The target is the chemotaxis phosphatase CheX from Paucidesulfovibrio.

Target sequence: MVMDVKEAVHSAVSATMEEMFFLEPQASDFLWSKVRVLEPCTGSVTMAFPRTLLIQAAHGLFGEQERIREQMLWDTLAEVVNTVAGRIMSNLLPPDSTFRLSVPESGTGWPAKDGEPILYMTDGGGFVVMTDGLADCSE

Starting nanobody, numbered sequentially along the chain: QVQLQESGGGLVQAGGSLRLSCAASGNINSISNSGWYRQAPGKEREFVAAISLLGNIYYADSVKGRFTISRDNAKNTVYLQMNSLKPEDTAVYYCASGLPLYWGQGTQVTVSS

Modelled complex:
């Protein structure tokens, strides 16, 4: 199967950003979290964020005047991955469908590769999303 | 997408107690970051308490030891038990949940001296 231009560009950008992350920051500068789809299918969504980007996001959850503690970063990351995974499932499934997600698991550094990484950029920095097994969720 | 409805506010004497409820409806995961904020007249909205998706609980210093947040996932409801209420706790209390935060309409708590 010949890869179309959009797919080829997407894949190349994703691979290049993965190499940039490994070349620049230390493993302790990144946090990752993974949620698994438990029903109706088997799959996963993994996200990895630099610590600095998570601090910005945590202010959105806990308020601008709150001192951001380490546990708040893990809570923020878990909320982000759960929200993204829920929206992905809502896009894949028919209206009024139900789905069930695991409690996210998390760790420091770079996560194990579970699918093709996709880089997303914000004003505050970049983060990576990897998905696996989700094509089976749409039946 | 998410709709939040607070209840349980009212008038109470100083030293008394109230229990606030925040029922979530709409297209939601049953587990999400949820919290309570409050706003007194002429003041900025301030953080009160939160319970995270992972179950971690946070309190503002001003309410620590007096307020307790809890969650019933089966009912998609978050509670704020407020004990030893003081006049300075008088405010509109807002429930917030999700990312970005979705806000309820608020419930008035008035603590008389």
């Amino acid at each position: 199967m010949v890869m179309d231009v959009k797919e080829a560009v997407h894949s190349a950008v994703s691979a290049t950003m993965e190499e940039m992350f490994f070349l620049e920051p230390q493993a302790s500068d990144f946090l990752w979290s993974k949620v698994r789809v438990l029903e109706p299918c088997t799959g996963s969504v993994t996200m990895a964020f630099p610590r600095t980007l998570l601090i910005q996001a945590a202010h959105g959850l806990f308020g601008e005047q709150e001192r951001i503690r380490e546990q708040m970063l893990w809570d923020t990351l878990a909320e982000v991955v759960n929200t993204v995974a829920g929206r992905i499932m809502s896009n894949l499934l028919p209206p009024d469908s139900t789905f069930r997600l695991s409690v996210p698991e998390s760790g420091t550094g770079w996560p194990a590769k579970d699918g093709e990484p996709i880089l997303y950029m914000t004003d505050g920095g970049g983060f990576v999303v990897m998905t696996d097994g989700l094509a089976d969720c749409s039946e | 997408q998410v709709q939040l409805q607070e209840s349980g506010g009212g008038l109470v004497q100083a030293g008394g107690s109230l229990r606030l409820s925040c029922a979530a409806s709409g297209n939601i995961n049953s587990i999400s970051n949820s919290g309570w904020y409050r706003q007194a007249p002429g003041k900025e909205r301030e953080f009160v308490a939160a319970i995270s998706l992972l179950g971690n609980i946070y309190y503002a210093d001003s309410v620590k030891g007096r307020f307790t947040i809890s969650r019933d996932n089966a009912k998609n409801t978050v509670y704020l038990q407020m004990n030893s209420l003081k006049p300075e706790d008088t405010a509109v209390y807002y429930c917030a949940s999700g990312l970005p935060l979705y806000w309820g309409q608020g419930t008035q708590v008035t603590v008389s001296s």

All structures and binding effects described here are computed predictions, not laboratory measurements.

Changing the binder's Ser32 to Lys in CDR1 and Leu101 to Thr in CDR3 makes predicted binding little different. Ser32 hydrogen-bonds to target Glu79, which the lysine only grazes, and position 101 stays marginal with either side chain. New contacts from binder Asn29 and Ser30 to the target's own Leu101 may offset the losses. The starting design remains the current lead.

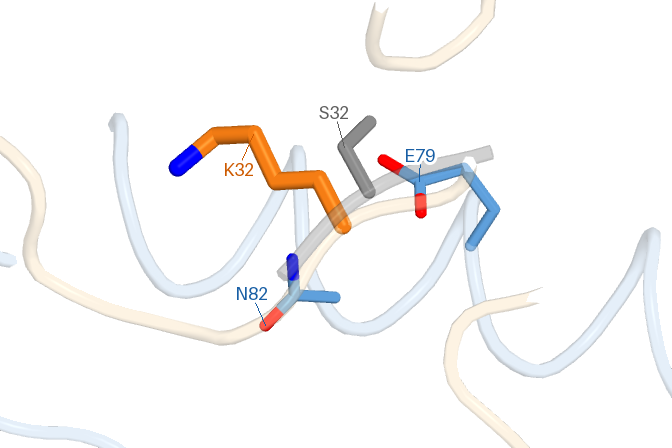
Ser32 to Lys beside target Glu79 and Asn82, with the old side chain gray, the new one orange and target residues blue. Here and below, any dashes link polar atoms that lie close in one sampled model; the description keeps to bonds found in a majority of the models.

The computed binding call for Ser32 to Gly alone is a loss. Glycine removes the hydroxyl that bonds to target Glu79 and may loosen the loop, but the candidate has no reliable pose, so the cause is uncertain.

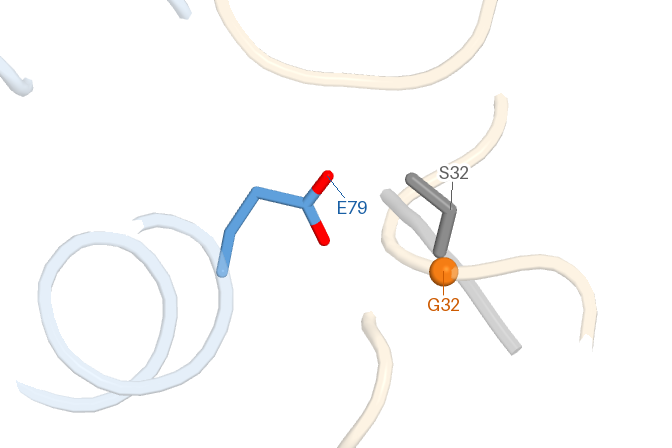
Ser32 to Gly beside target Glu79.

After Ile31 to Asp, Tyr58 to Phe and Leu101 to Lys, the modelled interface is plausibly less stable. In CDR2, Phe58 still rests against target Phe62 and Met72 but lacks the hydroxyl that bonds to target Asp75. Lys101 brings a positive charge near target Arg87, while Asp31 keeps the backbone bond to target Asn82. The missing hydroxyl and the repulsion could both contribute.

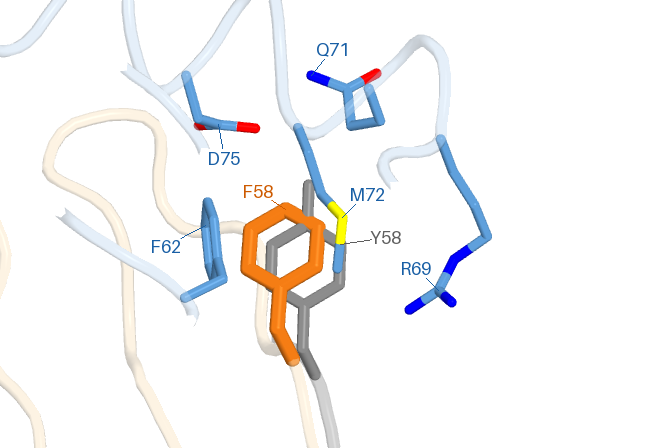
Tyr58 to Phe among target Phe62, Arg69, Gln71, Met72 and Asp75.

The predicted consequence of Pro100 to Tyr in CDR3 is weakened binding. Proline only brushes target Arg87, whereas tyrosine lies against target Gly60 and bonds to its backbone. Although binder Phe47 leaves target Glu66, the contacts do not readily explain the decline. Proline's rigidity may help shape the loop.

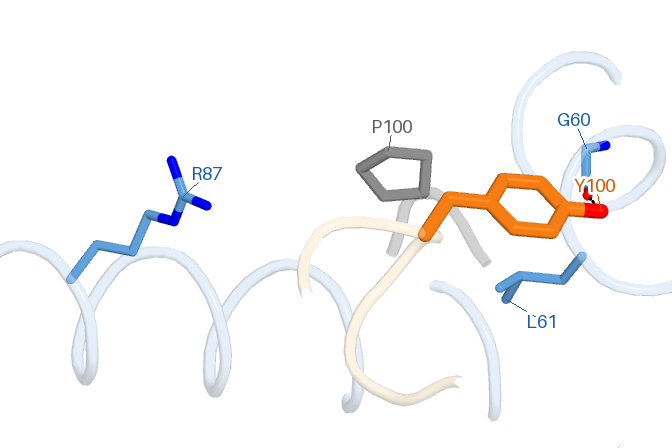
Pro100 to Tyr near target Gly60, Leu61 and Arg87.

With Asn29 to Ala, Leu54 to Ile and Asn56 to Leu, the binder is expected to bind far less tightly. In the current lead, Asn29 touches target Phe99, Leu54 covers target Ala78, and Asn56 hydrogen-bonds to target Asp75. A leucine side chain cannot supply that bond, but without a dependable pose, no single change can be blamed.

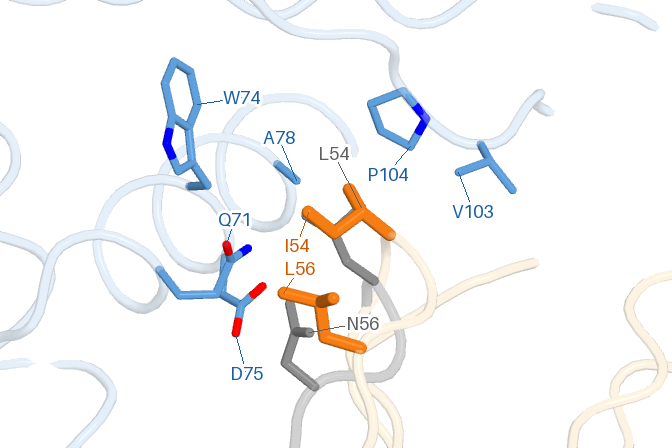
Leu54 to Ile and Asn56 to Leu near target Gln71, Trp74, Asp75 and Ala78.

According to the structural model, Asn33 to Gly in CDR1 increases binding to the target. Position 33 stops packing against target Glu79 but keeps its backbone bond to it. Binder Leu53 now meets Glu79 through packing and a backbone bond, and Leu54 reaches target Asp75, although Ser32 loses its bond to Glu79. Removing the side chain probably lets CDR2 settle closer to this helix. This candidate becomes the current lead.

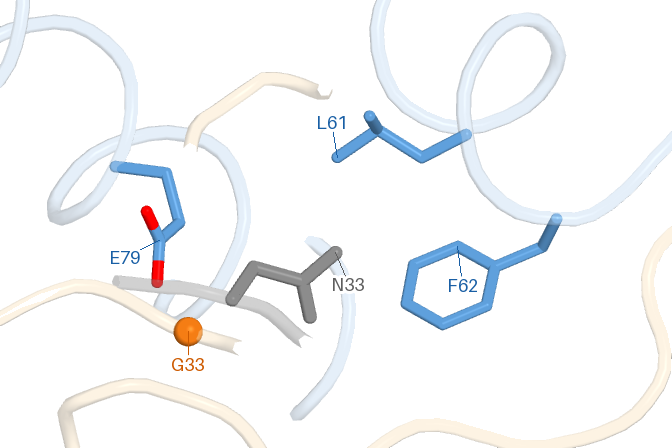
Asn33 to Gly near target Leu61, Phe62 and Glu79.

Reverting Gly33 to Asn while changing Leu54 to Tyr makes predicted binding weaker. The tyrosine leaves target Asp75 to reach target Val103 and the backbone of Pro104. Binder Leu53 loses its backbone bond to target Glu79 and its packing against Asn82. The reversion may account for the loss, leaving the tyrosine's own effect unclear.

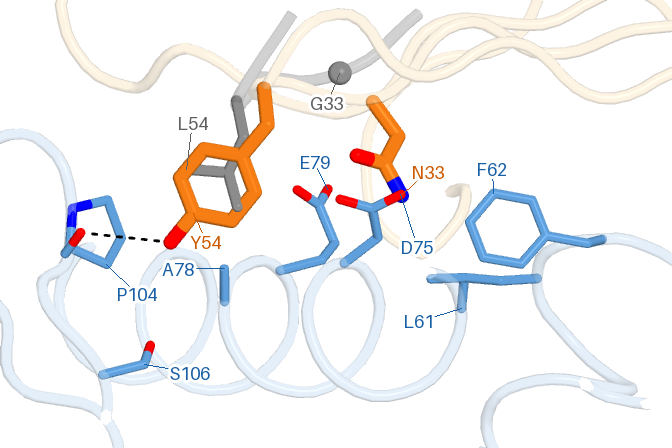
Leu54 to Tyr and Gly33 to Asn near target Asp75, Ala78, Glu79 and Pro104.

For Ser32 to Glu, Leu54 to His and Tyr58 to Leu, the computed binding call is a large loss. No trustworthy pose emerges. Judging from the current lead, Glu32 would put an acid near target Glu79, and Leu58 would give up both the ring against target Phe62 and the bond to target Asp75.

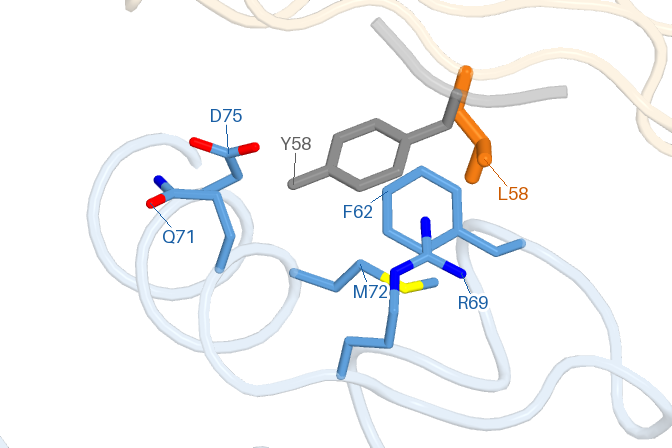
Tyr58 to Leu among target Phe62, Arg69, Gln71, Met72 and Asp75.

The modelled interface after Leu54 to Phe, Asn56 to Asp and Tyr58 to Ile is plausibly much less stable. Each change affects target Asp75: Phe54 no longer touches it, Asp56 replaces a hydrogen bond to it with a like charge, and Ile58 retains only target Phe62 and Met72. Stripping this carboxylate of partners while adding an acid beside it is a likely cause.

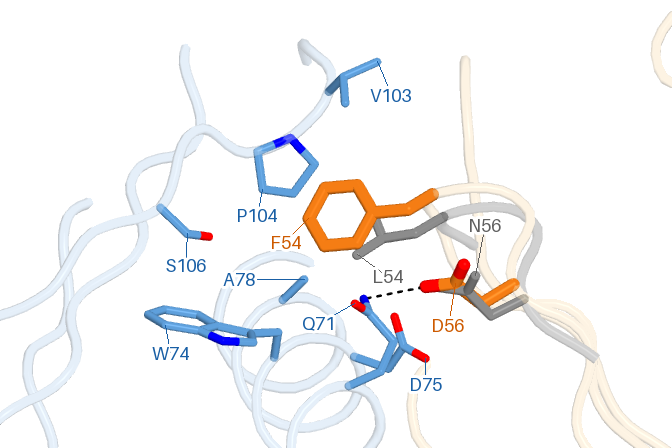
Leu54 to Phe and Asn56 to Asp near target Gln71, Asp75, Ala78 and Val103.

The expected consequence of Ile31 to Leu is roughly preserved binding. A backbone bond to target Asn82 gives way to nonpolar contact with target Val103, apparently an even trade. The current lead keeps Ile31.

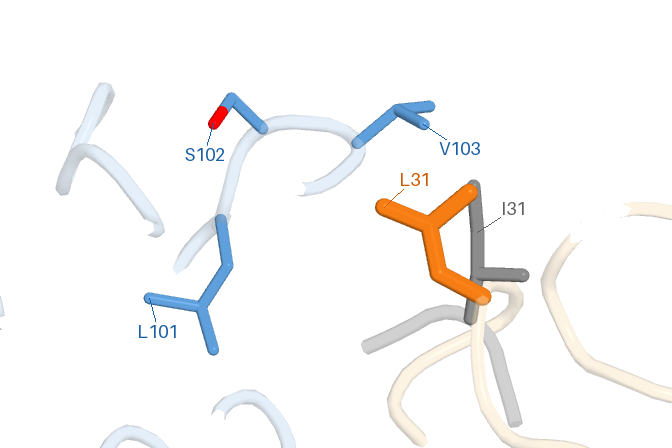
Ile31 to Leu beside target Leu101, Ser102 and Val103.

With Leu53 to His, Leu54 to Ile and Tyr58 to Lys, the binder is expected to bind much less tightly. The candidate cannot be placed with confidence. Histidine may be a poor substitute where Leu53 fits against target Ala78 and Pro104, and flexible lysine is unlikely to match the tyrosine ring against target Phe62 and Met72.

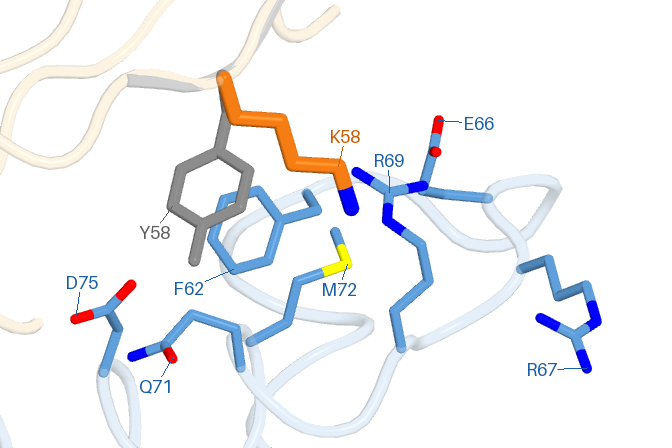
Tyr58 to Lys, laid onto the earlier design's pose, near target Phe62, Arg69, Met72 and Asp75.

In the structural model, Ser32 to Gly together with Gly98 to Asn increases binding. In CDR3, Gly98 hardly reaches target Glu79, whereas the asparagine hydrogen-bonds to target Thr83. Position 32 stays peripheral, but binder Asn27 gains a bond to target Ser90, and the backbone bond to target Asn82 passes from Ile31 to Ser30. Gly32, unfavorable earlier, may be acceptable now because the serine's bond to Glu79 is already gone. Neither change can take sole credit, and both enter the current lead.

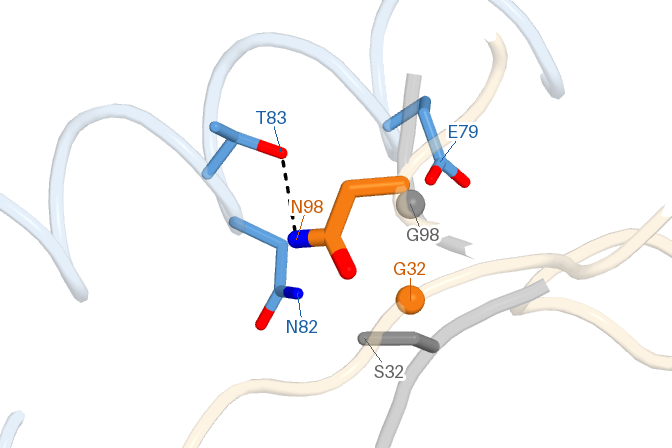
Gly98 to Asn and Ser32 to Gly near target Glu79, Asn82 and Thr83.

Leu54 to Asn makes predicted binding weaker. The amide bonds to target Asp75 but gives up leucine's packing against that residue and Ala78, and binder Asn29 loses contacts with target Thr98 and Phe99. A well-fitted nonpolar side chain seems worth more here than another hydrogen bond.

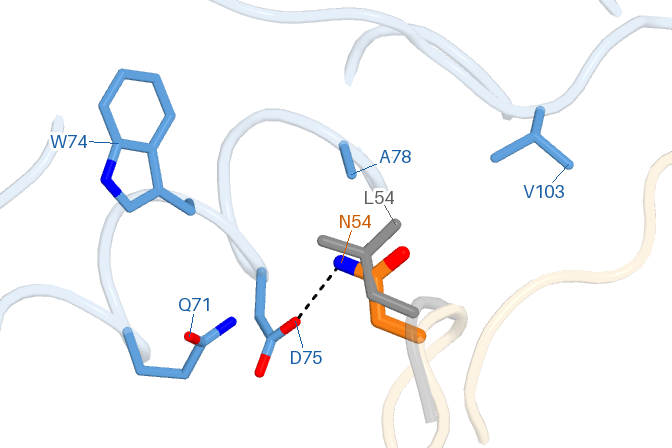
Leu54 to Asn near target Trp74, Asp75 and Ala78.

The computed call for Asn29 to Trp, Leu53 to Gln and Leu54 to Arg is a large loss of binding. Trp29 lies against target Gly86 and Phe99 but drops asparagine's bonds to the backbone of target Ser97 and Phe99. Binder Asn27 and Ser30 lose their bonds too. Gln53 leaves target Ala78, while Arg54 forms a salt bridge with target Asp75 that apparently cannot compensate.

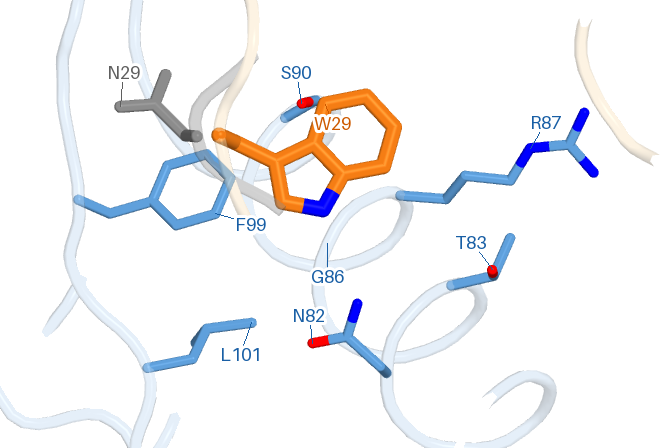
Asn29 to Trp near target Gly86, Ser90 and Phe99.

After Tyr58 to Gly, the predicted interface is plausibly far less stable. Packing against target Phe62, Met72 and Asp75 disappears, along with the hydrogen bond to Asp75, and glycine offers no lasting contact in return. Because the change is made alone, it is the clearest evidence that this tyrosine anchors the binder.

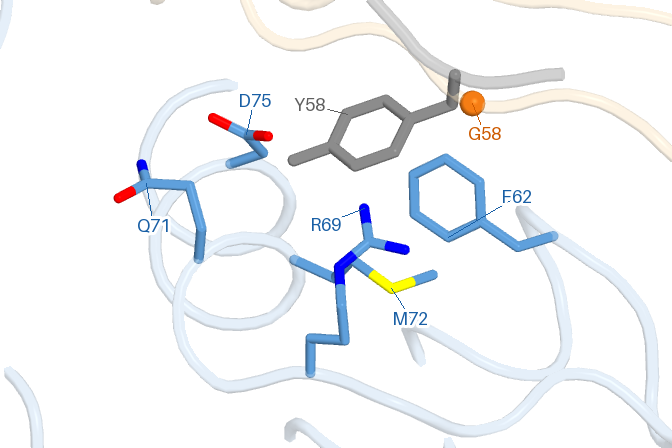
Tyr58 to Gly among target Phe62, Arg69, Gln71, Met72 and Asp75.

The modelled consequence of Ile31 to Leu, Ser34 to Met and Leu53 to Ile is strengthened binding. Ile53 keeps leucine's contacts with target Ala78, Asn82 and Pro104 and adds Glu79, while binder Leu54 gains target Trp74. Position 31 still only skims target Asn82, and position 34 has no consistent contact before or after. A closer CDR2 fit is a reasonable explanation, though indirect effects from CDR1 remain possible. All three changes join the current lead.

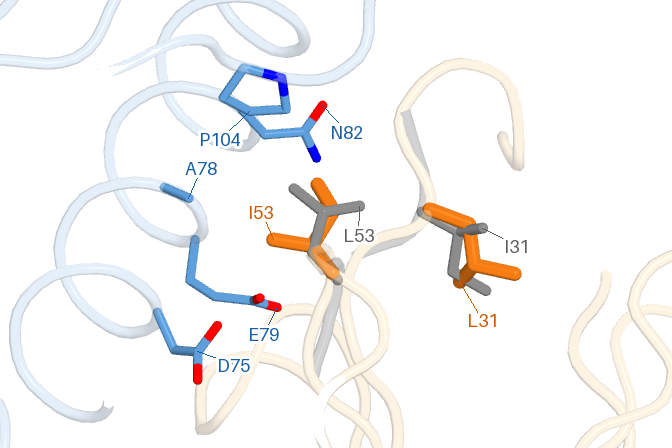
Leu53 to Ile and Ile31 to Leu near target Ala78, Glu79, Asn82 and Pro104.

With Ser52 to Leu, Tyr58 to Asn and Asn98 to Ser, the binder is expected to bind far less tightly. Leu52 touches target Asp75 but cannot replace serine's hydrogen bond to it. Asn58 keeps target Phe62 while losing Met72 and Asp75, and Ser98 bonds to target Glu79 but no longer to Thr83. The loss of partners for Asp75 again looks costly, and the changes are not kept.

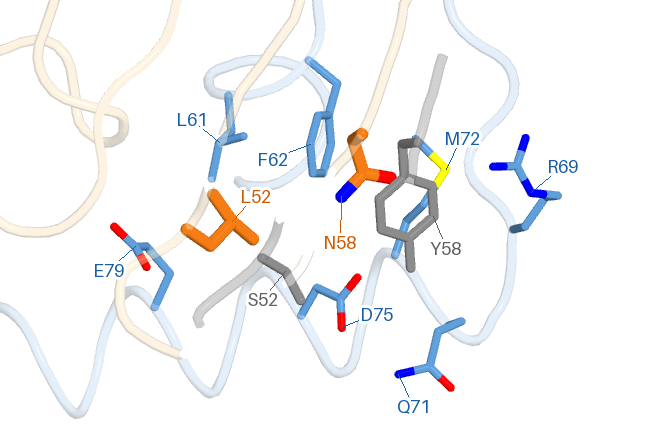
Tyr58 to Asn and Ser52 to Leu near target Phe62, Met72, Asp75 and Glu79.

The best design overall carries Ile31 to Leu, Ser32 to Gly, Asn33 to Gly, Ser34 to Met, Leu53 to Ile and Gly98 to Asn. It is predicted to bind far better than the starting nanobody, with a confidently modelled interface.

Final sequence: QVQLQESGGGLVQAGGSLRLSCAASGNINSLGGMGWYRQAPGKEREFVAAISILGNIYYADSVKGRFTISRDNAKNTVYLQMNSLKPEDTAVYYCASNLPLYWGQGTQVTVSS

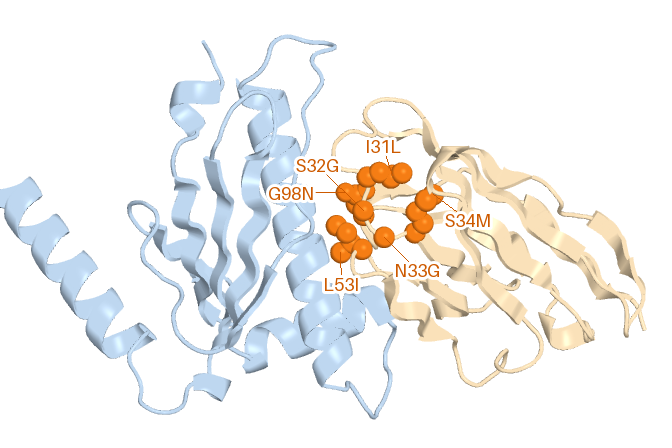
The whole final complex, with the target pale blue, the binder pale orange and side chains that differ from the start as orange spheres.

The predictions favor a binder whose CDR2 surrounds target Asp75 with neutral hydrogen-bond donors: Ser52, Asn56 and especially Tyr58, whose ring also covers target Phe62 and Met72. Beside these, they favor aliphatic side chains over target Ala78, with Ile at 53 and Leu at 54. Every candidate that replaces Leu54 or Tyr58 fares worse, although only Asn54 and Gly58 are tested alone.

In CDR1, the predictions favor glycine at 33, where the backbone suffices to engage target Glu79. The best model also uses small polar residues at 27, 29 and 30 to hold target Ser90, the loop from Ser97 to Phe99, and Asn82. In CDR3, Asn98, introduced together with Gly32, reaches target Thr83, while Leu99 and Pro100 provide nonpolar cover for target Leu61, whose backbone bonds to the binder's framework Tyr37.

The predictions argue against trading the packing at 54 for a polar contact or replacing Pro100 with tyrosine. More tentatively, since the evidence comes from combined changes, they disfavor a bulky residue at 29, acids near target Asp75 or Glu79, and a positive charge near target Arg87.